A lone tryptophan, set on a strand among leucine, isoleucine and phenylalanine side chains, marks this site on a flavoprotein from Bacillales. The binder is a nanobody of 112 residues. All structures and binding outcomes here come from computation, and none has been measured.

Target sequence: MISKDYKAREISAGELVDFGYKESITGWEQGFNFAKEEGNKWDLNEVSIIPLREDEIMAILSATLVIDGKKLDNVSLFFQTFKKQEKNDWKLIRSYIETGVPKENINKIQFK

Starting binder: EVQLVESGGGLVQAGGSLRLSCVASGINLSRNIVAWYRQPPGNERDWVATIYGGSTADADSVKGRFTVSRDNAKNTLYLQMNSLEPEDTATYYCWDYSNRIWGQGTLVTVSS

Folding the sequences together gives this model.
């Protein structure tokens, strides 16, 4: 599901962090481990799907954690680029991630 | 070796303040879901607060009094505890969801 050539950039607490495939696997594992605990879940929402080129799309998702029914005060925006492989196989090749986005700002997103 | 080490606990009078630290080694906390839990004497561990990216949530019992934060350069999680009450007496633990690991704990005793 994730390309071995995957590249990501994340903005966290004013810091820019670049990472690749190995770090992305760790991130999936932590999300899975979090969701194993009773009362924990991810609140994931699709914001948009944008075709970029013939074999690439960008999915924009908002994500936050829920702990015993309580959502974190801010969300993360994930800008995920998927590239079509052979036989309708899609791989995540690139991400841009904004963390710490106030929830109310998601409601202000406008597409012309 | 992956390790989390809490410190900063001690004896404090009601109304006082303490700051707890959780220093990580062998892992990088900057992109992890990391939390504080506490275990009052004779009771189960209770969730206190979680930080992920630029987002936090805290339990109602500590809302407005405790603040979780992180210093990525020092690979350290903090819990600022203000307006302490005798009911806050507990061993405080940090938890990393990515590696499913607890620290050893640091004891906080709040006297009336």
């Amino acid at each position: 599901m994730i390309s071995k050539d995957y590249k990501a950039r994340e903005i966290s607490a004013g810091e820019l962090v670049d990472f690749g495939y190995k770090e992305s696997i760790t991130g999936w594992e932590q999300g899975f481990n979090f969701a194993k605990e009773e009362g924990n879940k991810w609140d994931l929402n699709e914001v948009s799907i944008i075709p970029l080129r013939e074999d690439e799309i960008m999915a924009i998702l908002s994500a936050t954690l829920v702990i015993d029914g309580k959502k974190l005060d801010n969300v993360s925006l994930f800008f995920q680029t998927f590239k079509k492989q052979e036989k309708n196989d899609w791989k995540l090749i690139r991400s841009y991630i904004e963390t710490g986005v106030p929830k109310e700002n998601i409601n202000k997103i406008q597409f012309k | 070796e992956v390790q989390l080490v809490e410190s900063g606990g001690g004896l404090v009078q009601a109304g006082g303040s303490l700051r707890l630290s959780c220093v990580a080694s062998g892992i990088n906390l900057s992109r992890n879901i990391v939390a504080w839990y506490r275990q009052p004497p004779g009771n189960e561990r209770d969730w206190v607060a979680t930080i992920y990216g630029g987002s936090t949530a805290d339990a109602d019992s500590v809302k407005g009094r405790f603040t979780v934060s992180r210093d990525n350069a020092k690979n350290t999680l903090y819990l600022q505890m203000n307006s302490l009450e005798p009911e806050d007496t507990a061993t405080y633990y940090c938890w990393d969801y990515s590696n499913r690991i607890w620290g050893q704990g640091t004891l906080v005793t709040v006297s009336s």

Numbering runs sequentially along each chain, without an antibody scheme. The tryptophan is the target's Trp42, and at the start the binder's Ile33 and Tyr52 both lie against it and Leu65. Every swap is made in the binder, and each variant is compared with the working design, the best one so far.

## Variant 1

Q: Is valine in place of both Ser30 and Ala57 likely to strengthen binding?

A: Yes, likely. In CDR1, Ser30 only grazes the target's Ser12, whereas Val30 rests on Val17. In CDR2, Ala57 meets just the target's Leu72, while Val57 also reaches Ile67 and Lys70. Added nonpolar contact plausibly outweighs the hydrogen bonds lost at binder positions 55 and 56, though neither swap can claim the gain alone. Both enter the working design.

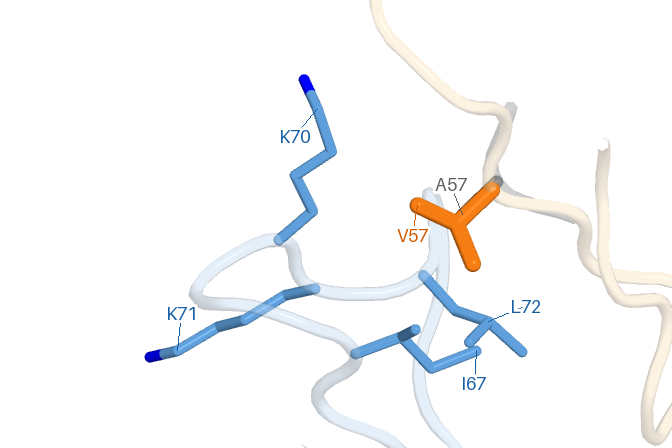
Valine in place of Ala57 near Ile67, Lys70 and Leu72, with the old side chain gray, the new one orange and target residues blue. Here and below, any dashes link polar atoms that lie close in one sampled model; the text goes by what most predictions agree on, which may be fewer bonds.

## Variant 2

Q: If you tried tyrosine in place of Thr50, valine in place of Gly53 and aspartate in place of Tyr97, what would you anticipate?

A: A predicted improvement. Tyr50 keeps threonine's contact with the target's Ile67. Gly53 offers only backbone hydrogen bonds, to the target's Thr99 and Gly100; Val53 lies against both and bonds to Asn74 instead. In CDR3, Asp97 gives up tyrosine's bonds to the target's Asn33 and Glu37 and only brushes Phe34. The binder's Trp47 also gains a hydrogen bond to Asp68. The credit cannot be divided, and all three swaps carry forward.

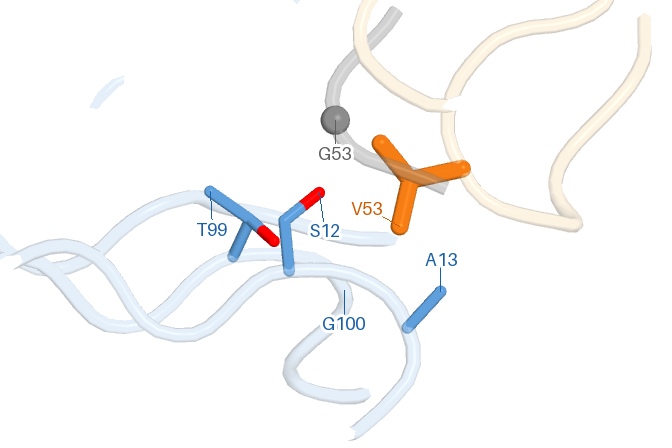
Valine in place of Gly53, with the target's Ser12, Ala13, Thr99 and Gly100.

## Variant 3

Q: Is valine in place of Ile33 predicted to enhance binding?

A: No, it is predicted to reduce it. Ile33, in CDR1, spans the target's Phe34, Trp42 and Leu65, but valine keeps only Leu65. One carbon shorter, it apparently cannot reach the aromatic rings. Ile33 stays.

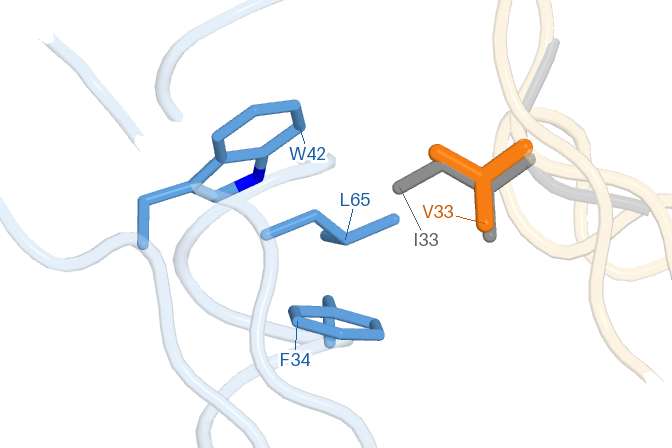
Valine in place of Ile33, with the target's Phe34, Trp42 and Leu65.

## Variant 4

Q: Does valine in place of Tyr52, with tyrosine in place of Asp58, raise, lower or preserve predicted binding?

A: It lowers it sharply, and no reliable pose emerges. Tyr52 covers the target's Trp42 and Leu65, while Asp58 hardly meets Lys70. Losing the broad ring is the likelier cause, although the pairing leaves that open. Neither swap is kept.

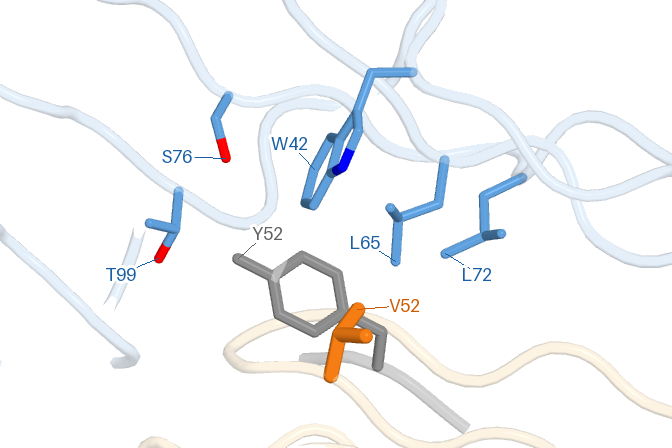
Valine in place of Tyr52, with the target's Trp42, Leu65 and Leu72.

## Variant 5

Q: What is the expected binding outcome of lysine in place of Ile33 and asparagine in place of Ser98?

A: A large predicted reduction, with no dependable placement of the binder. Ser98 bonds through its backbone to the target's Gln30, which asparagine could also do. Lysine, however, brings a charge to the nonpolar patch of Phe34, Trp42 and Leu65, where burying it would probably be costly. The pair is dropped.

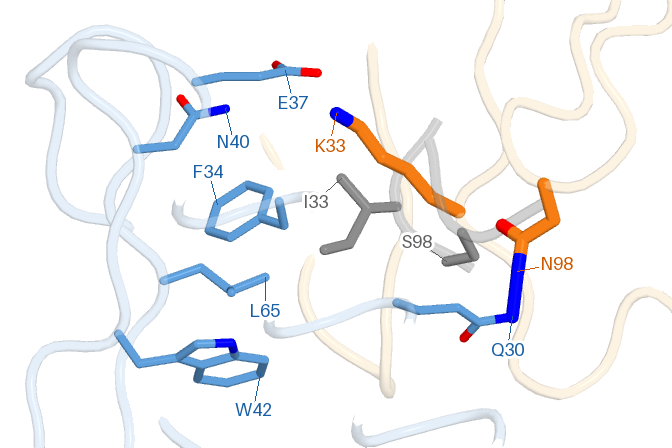
Lysine in place of Ile33 and asparagine in place of Ser98, with the target's Gln30, Phe34, Trp42 and Leu65.

## Variant 6

Q: Is predicted binding gained or reduced with arginine in place of Asn28, tyrosine in place of Asp97 and serine in place of Asn99?

A: Greatly reduced. Position 28 has no lasting contact either way, and Ser99 loses a faint touch on the target's Gln30. Tyr97 meets the target's Phe34 and Ile67 and hydrogen-bonds to Glu37 and Asn40, far more than aspartate does. But the pose shifts, parting the binder's Ile33 from Trp42 and its Arg31 from Ser12 and Val17. Local gains may come at the expense of the overall fit. None is retained.

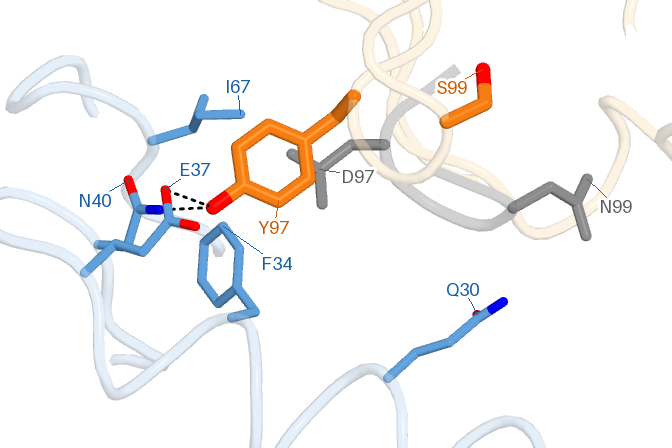
Tyrosine in place of Asp97 and serine in place of Asn99, with the target's Gln30, Phe34, Glu37, Asn40 and Ile67.

## Variant 7

Q: Are threonine in place of Ile33, tryptophan in place of Tyr50 and leucine in place of Val53 likely to strengthen binding?

A: No, they probably weaken it severely, and the pose becomes uncertain. Threonine is shorter and more polar than the isoleucine beside the target's Trp42. The other swaps add bulk where the binder already meets Ile67, Thr99 and Gly100. Any of these could be responsible, and all are discarded.

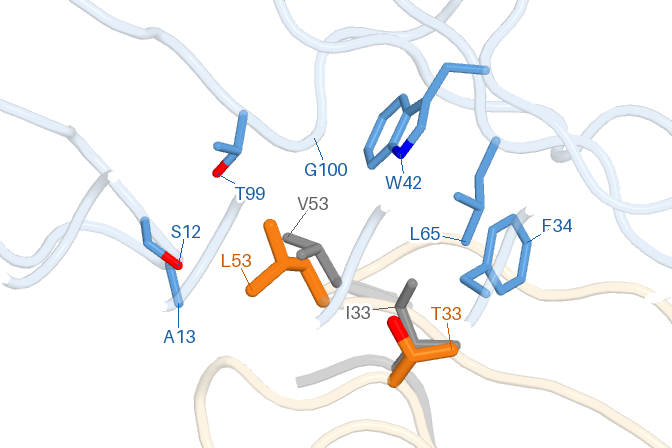
Leucine in place of Val53 and threonine in place of Ile33, with the target's Phe34, Trp42, Leu65, Thr99 and Gly100.

## Variant 8

Q: What would you anticipate from glutamate in place of Tyr50 and asparagine in place of Val53?

A: A steep decline in predicted binding, without a trustworthy pose. Tyr50 leans on the target's Ile67, and Val53 on Thr99 and Gly100. Charged or polar replacements may pay for shedding water there without finding partners. The working design stands.

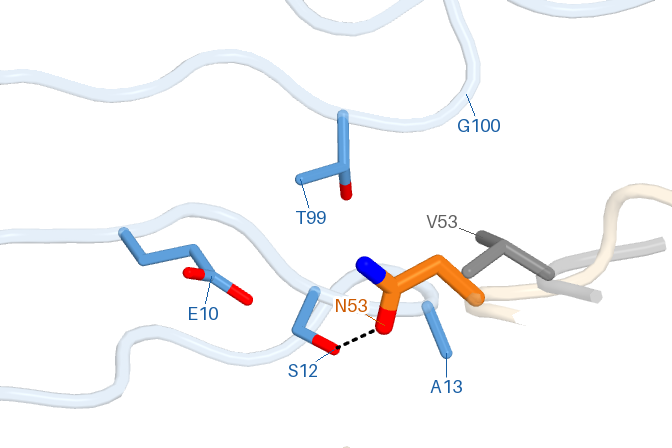
Asparagine in place of Val53, with the target's Glu10, Ser12, Thr99 and Gly100.

## Variant 9

Q: Do phenylalanine in place of Tyr50 and glutamate in place of Tyr52 enhance modelled binding?

A: No, they reduce it greatly, leaving no credible pose. Phenylalanine preserves the ring that meets the target's Ile67, whereas glutamate replaces the ring on Trp42 and Leu65 with a charge. Glutamate is the stronger suspect, though phenylalanine is not cleared. Both tyrosines remain.

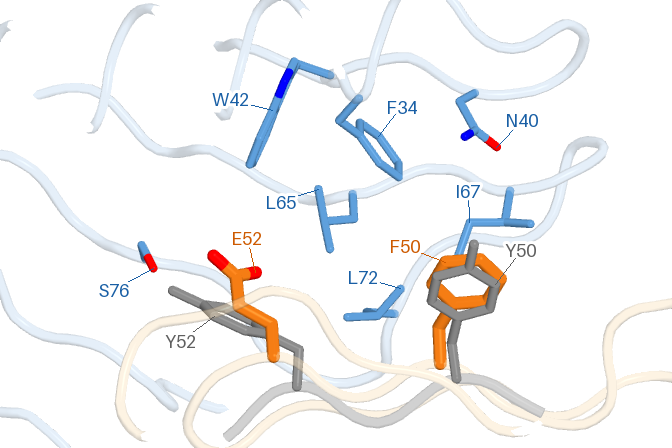
Glutamate in place of Tyr52 and phenylalanine in place of Tyr50, with the target's Trp42, Leu65 and Ile67.

## Variant 10

Q: Does methionine in place of Arg31, with histidine in place of Val53, raise, lower or preserve predicted binding?

A: It lowers it drastically, and the complex cannot be placed with confidence. Arg31 forms a salt bridge with the target's Glu10 and lies along Ser12 and Val17; neutral methionine cannot make that bridge. Histidine may also fit poorly against Thr99 and Gly100. Neither is adopted.

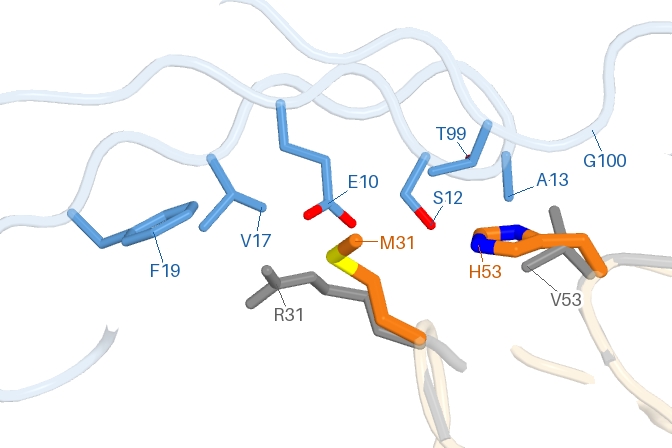
Histidine in place of Val53 and methionine in place of Arg31, laid onto the working design's pose near the target's Glu10, Val17, Thr99 and Gly100.

## Variant 11

Q: What is the expected outcome of tyrosine in place of Asp58, serine in place of Asp97 and leucine in place of Asn99?

A: A large reduction in predicted binding. Tyr58 skims the target's Lys70 as aspartate does, and Leu99 trades slight contact with Gln30 for slight contact with Asn33. Ser97 gains hydrogen bonds to both Gln30 and Asn33. Elsewhere, the binder loses bonds to Asp68 and the Asp73 backbone, Val53 leaves Gly100, and its Arg100 nears the like-charged Lys36. These indirect costs may explain the drop. The swaps are set aside.

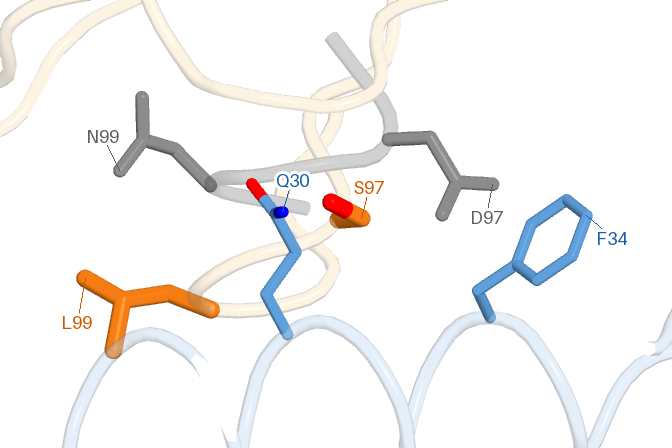
Serine in place of Asp97 and leucine in place of Asn99, with the target's Gln30 and Phe34.

## Variant 12

Q: Is predicted binding gained or reduced with arginine in place of Tyr52?

A: Heavily reduced, with no convincing pose. This swap stands alone, so it isolates position 52. Arginine is large, but flexible and charged. Together with the valine and glutamate variants, the result suggests that the target's Trp42 and Leu65 favor a broad, uncharged ring. Tyr52 stays.

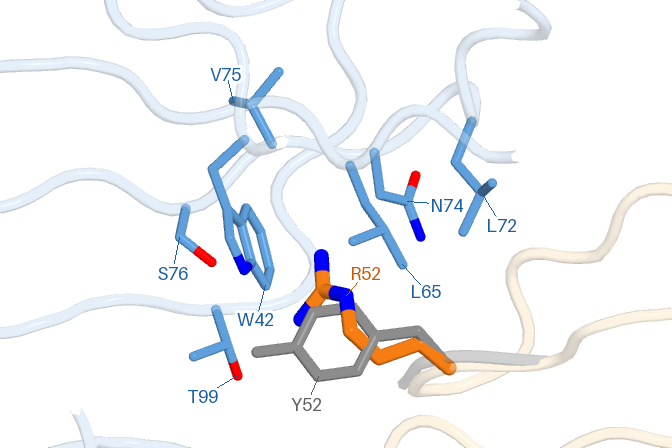
Arginine in place of Tyr52, laid onto the working design's pose near the target's Trp42, Leu65 and Leu72.

## Variant 13

Q: Are lysine in place of Arg31 and valine in place of Arg100 likely to strengthen binding?

A: No, they probably weaken it greatly. Lysine keeps the charge but loses the salt bridge, scarcely reaching the target's Glu10, Ser12 and Val17. Val100 likewise loosens the contact with the target's Asn33. Arginine's reach and flat tip may matter beyond its charge, but the two losses cannot be separated. Both arginines remain.

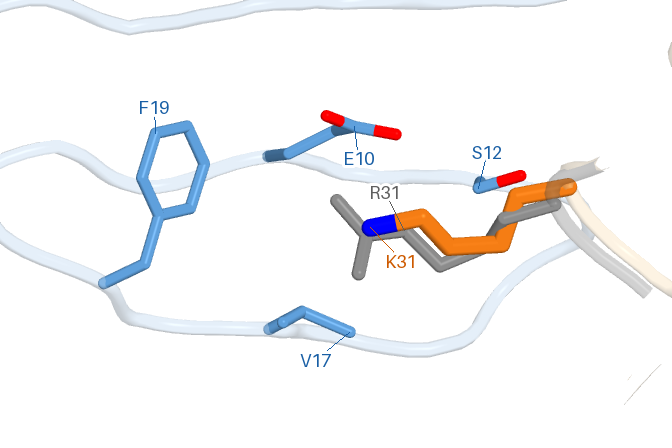
Lysine in place of Arg31, with the target's Glu10, Ser12, Val17 and Phe19.

## Variant 14

Q: If you tried proline in place of Ser55, phenylalanine in place of Asp58 and glutamate in place of Ser98, what would you anticipate?

A: A severe predicted decline, with the pose unresolved. Ser55 sits against the target's Leu72 and Asn74 and hydrogen-bonds to Asp73. Proline lacks both a hydroxyl and a backbone NH, so it probably cannot keep those bonds. The ring near Lys70 and the charge near Gln30 may contribute too. Nothing carries forward.

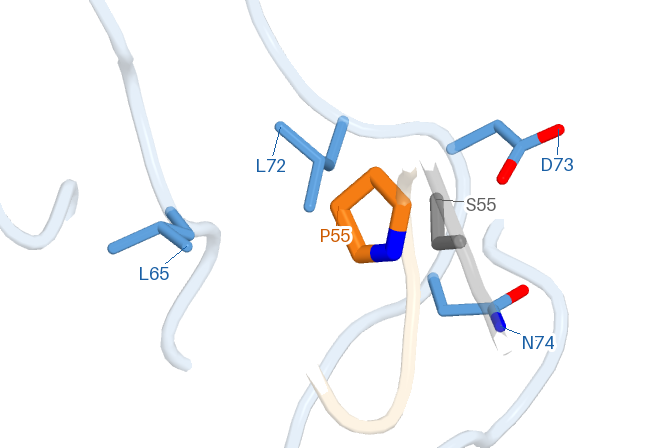
Proline in place of Ser55, laid onto the working design's pose near the target's Leu72, Asp73 and Asn74.

## Variant 15

Q: Do leucine in place of Val30, threonine in place of Ser55 and aspartate in place of Arg100 enhance modelled binding?

A: No, they reduce it. Leu30 firms up a light contact with the target's Ala13, and Asp100 still meets Asn33. Thr55 bonds to the target's Asn74 but releases Asp73 and Leu72. The binder's Trp95 gains contact with Asn33 and Phe34, while bonds to Asp68 and Gln30 vanish. The losses seem to outweigh the gains, and the working design is unchanged.

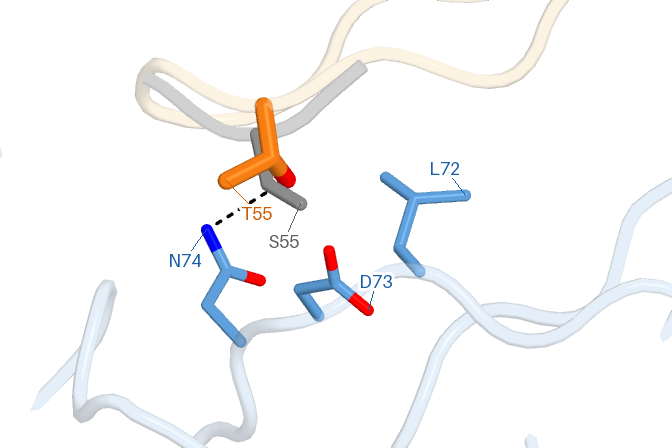
Threonine in place of Ser55, with the target's Leu72, Asp73 and Asn74.

## Variant 16

Q: Does valine in place of Tyr52, with asparagine in place of Val53, raise, lower or preserve predicted binding?

A: It lowers it steeply, and no firm pose is found. The ring on the target's Trp42 and Leu65 disappears, and a polar amide replaces the valine that meets Thr99 and Gly100. Each swap has already appeared in a much poorer variant, though never alone. Both are rejected.

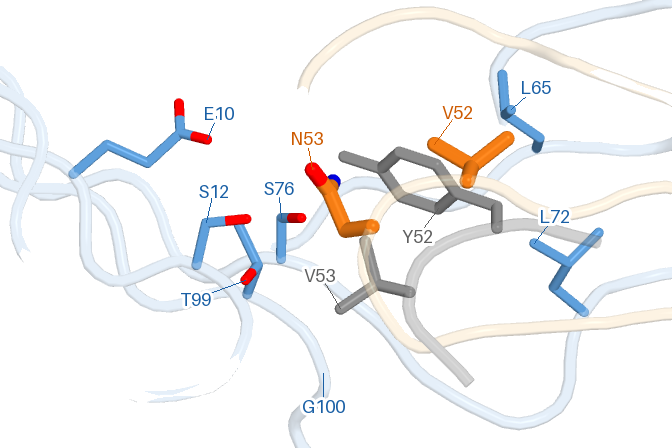
Asparagine in place of Val53 and valine in place of Tyr52, with the target's Leu65, Thr99 and Gly100.

## Variant 17

Q: What is the expected binding outcome of asparagine in place of Ser98?

A: A predicted improvement. Ser98 holds the target's Gln30 only through its backbone. Asn98 keeps that bond, adds a side-chain hydrogen bond and nestles against the glutamine, probably because its longer, polar side chain complements the target's amide. This also points to Lys33 as the problem in variant 5. Asn98 joins the working design.

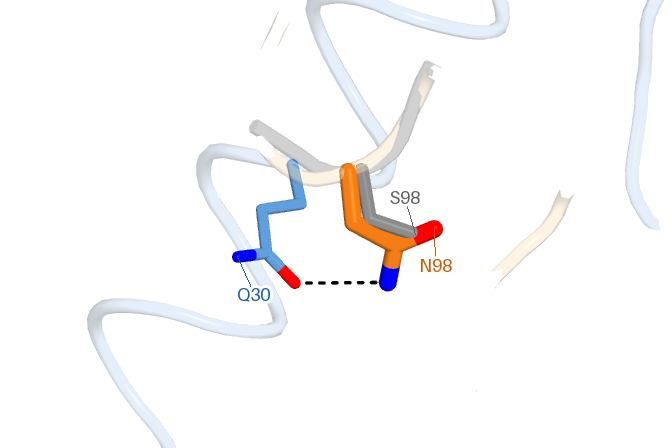
Asparagine in place of Ser98, with the target's Gln30.

## Variant 18

Q: Is predicted binding gained or reduced with leucine in place of Tyr50, tyrosine in place of Thr56 and methionine in place of Asn98?

A: Greatly reduced. Leu50 keeps the target's Ile67 and adds Phe34, while Tyr56 loses threonine's faint touch on Leu72. Met98 still lies against the target's Gln30 but forfeits the side-chain hydrogen bond. The binder's Asp58 gains a salt bridge with Lys70, yet Trp47 loses that lysine and its bond to Asp68. These mixed changes do not fully explain so large a drop. None is kept.

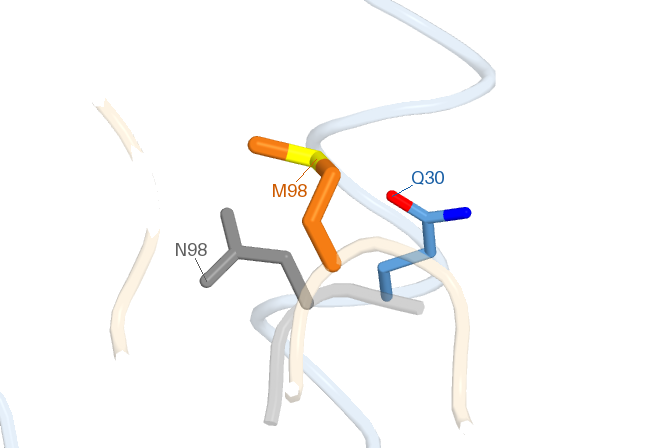
Methionine in place of Asn98, with the target's Gln30.

## The resulting design

The best design is variant 17, which carries Val30, Tyr50, Val53, Val57, Asp97 and Asn98. It is predicted to bind far better than the start, and its modelled interface is moderately confident.

Final binder: EVQLVESGGGLVQAGGSLRLSCVASGINLVRNIVAWYRQPPGNERDWVAYIYVGSTVDADSVKGRFTVSRDNAKNTLYLQMNSLEPEDTATYYCWDDNNRIWGQGTLVTVSS

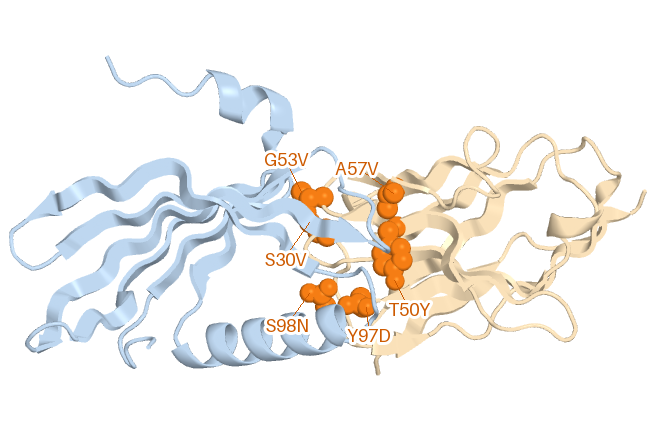
The whole final complex, with the target pale blue, the binder pale orange and the side chains that differ from the start as orange spheres.

## What this target wants

The predictions favor a well-filled nonpolar center, with the binder's Ile33 spanning the target's Phe34, Trp42 and Leu65, and Tyr52 covering the latter two. Single swaps support both choices. Around them, on the weaker evidence of combined swaps, they favor Tyr50 against the target's Ile67, compact Val53 against Thr99 and Gly100, and Val57 among Ile67, Lys70 and Leu72.

At the rim they favor specific polar partners. Asn98, facing the target's Gln30, is the only gain traced to a single swap. The binder's Arg31 pairs with Glu10, Ser55 with Asp73, and the framework residues Trp47 and Asp60 with Asp68 and Lys70, respectively.

The predictions disfavor shorter or charged side chains at binder positions 33 and 52. Less certainly, they disfavor polar or bulkier ones at 53, and replacing Arg31 or Ser55. Extra contacts, as at position 97, are no sign of progress when the rest of the interface loosens.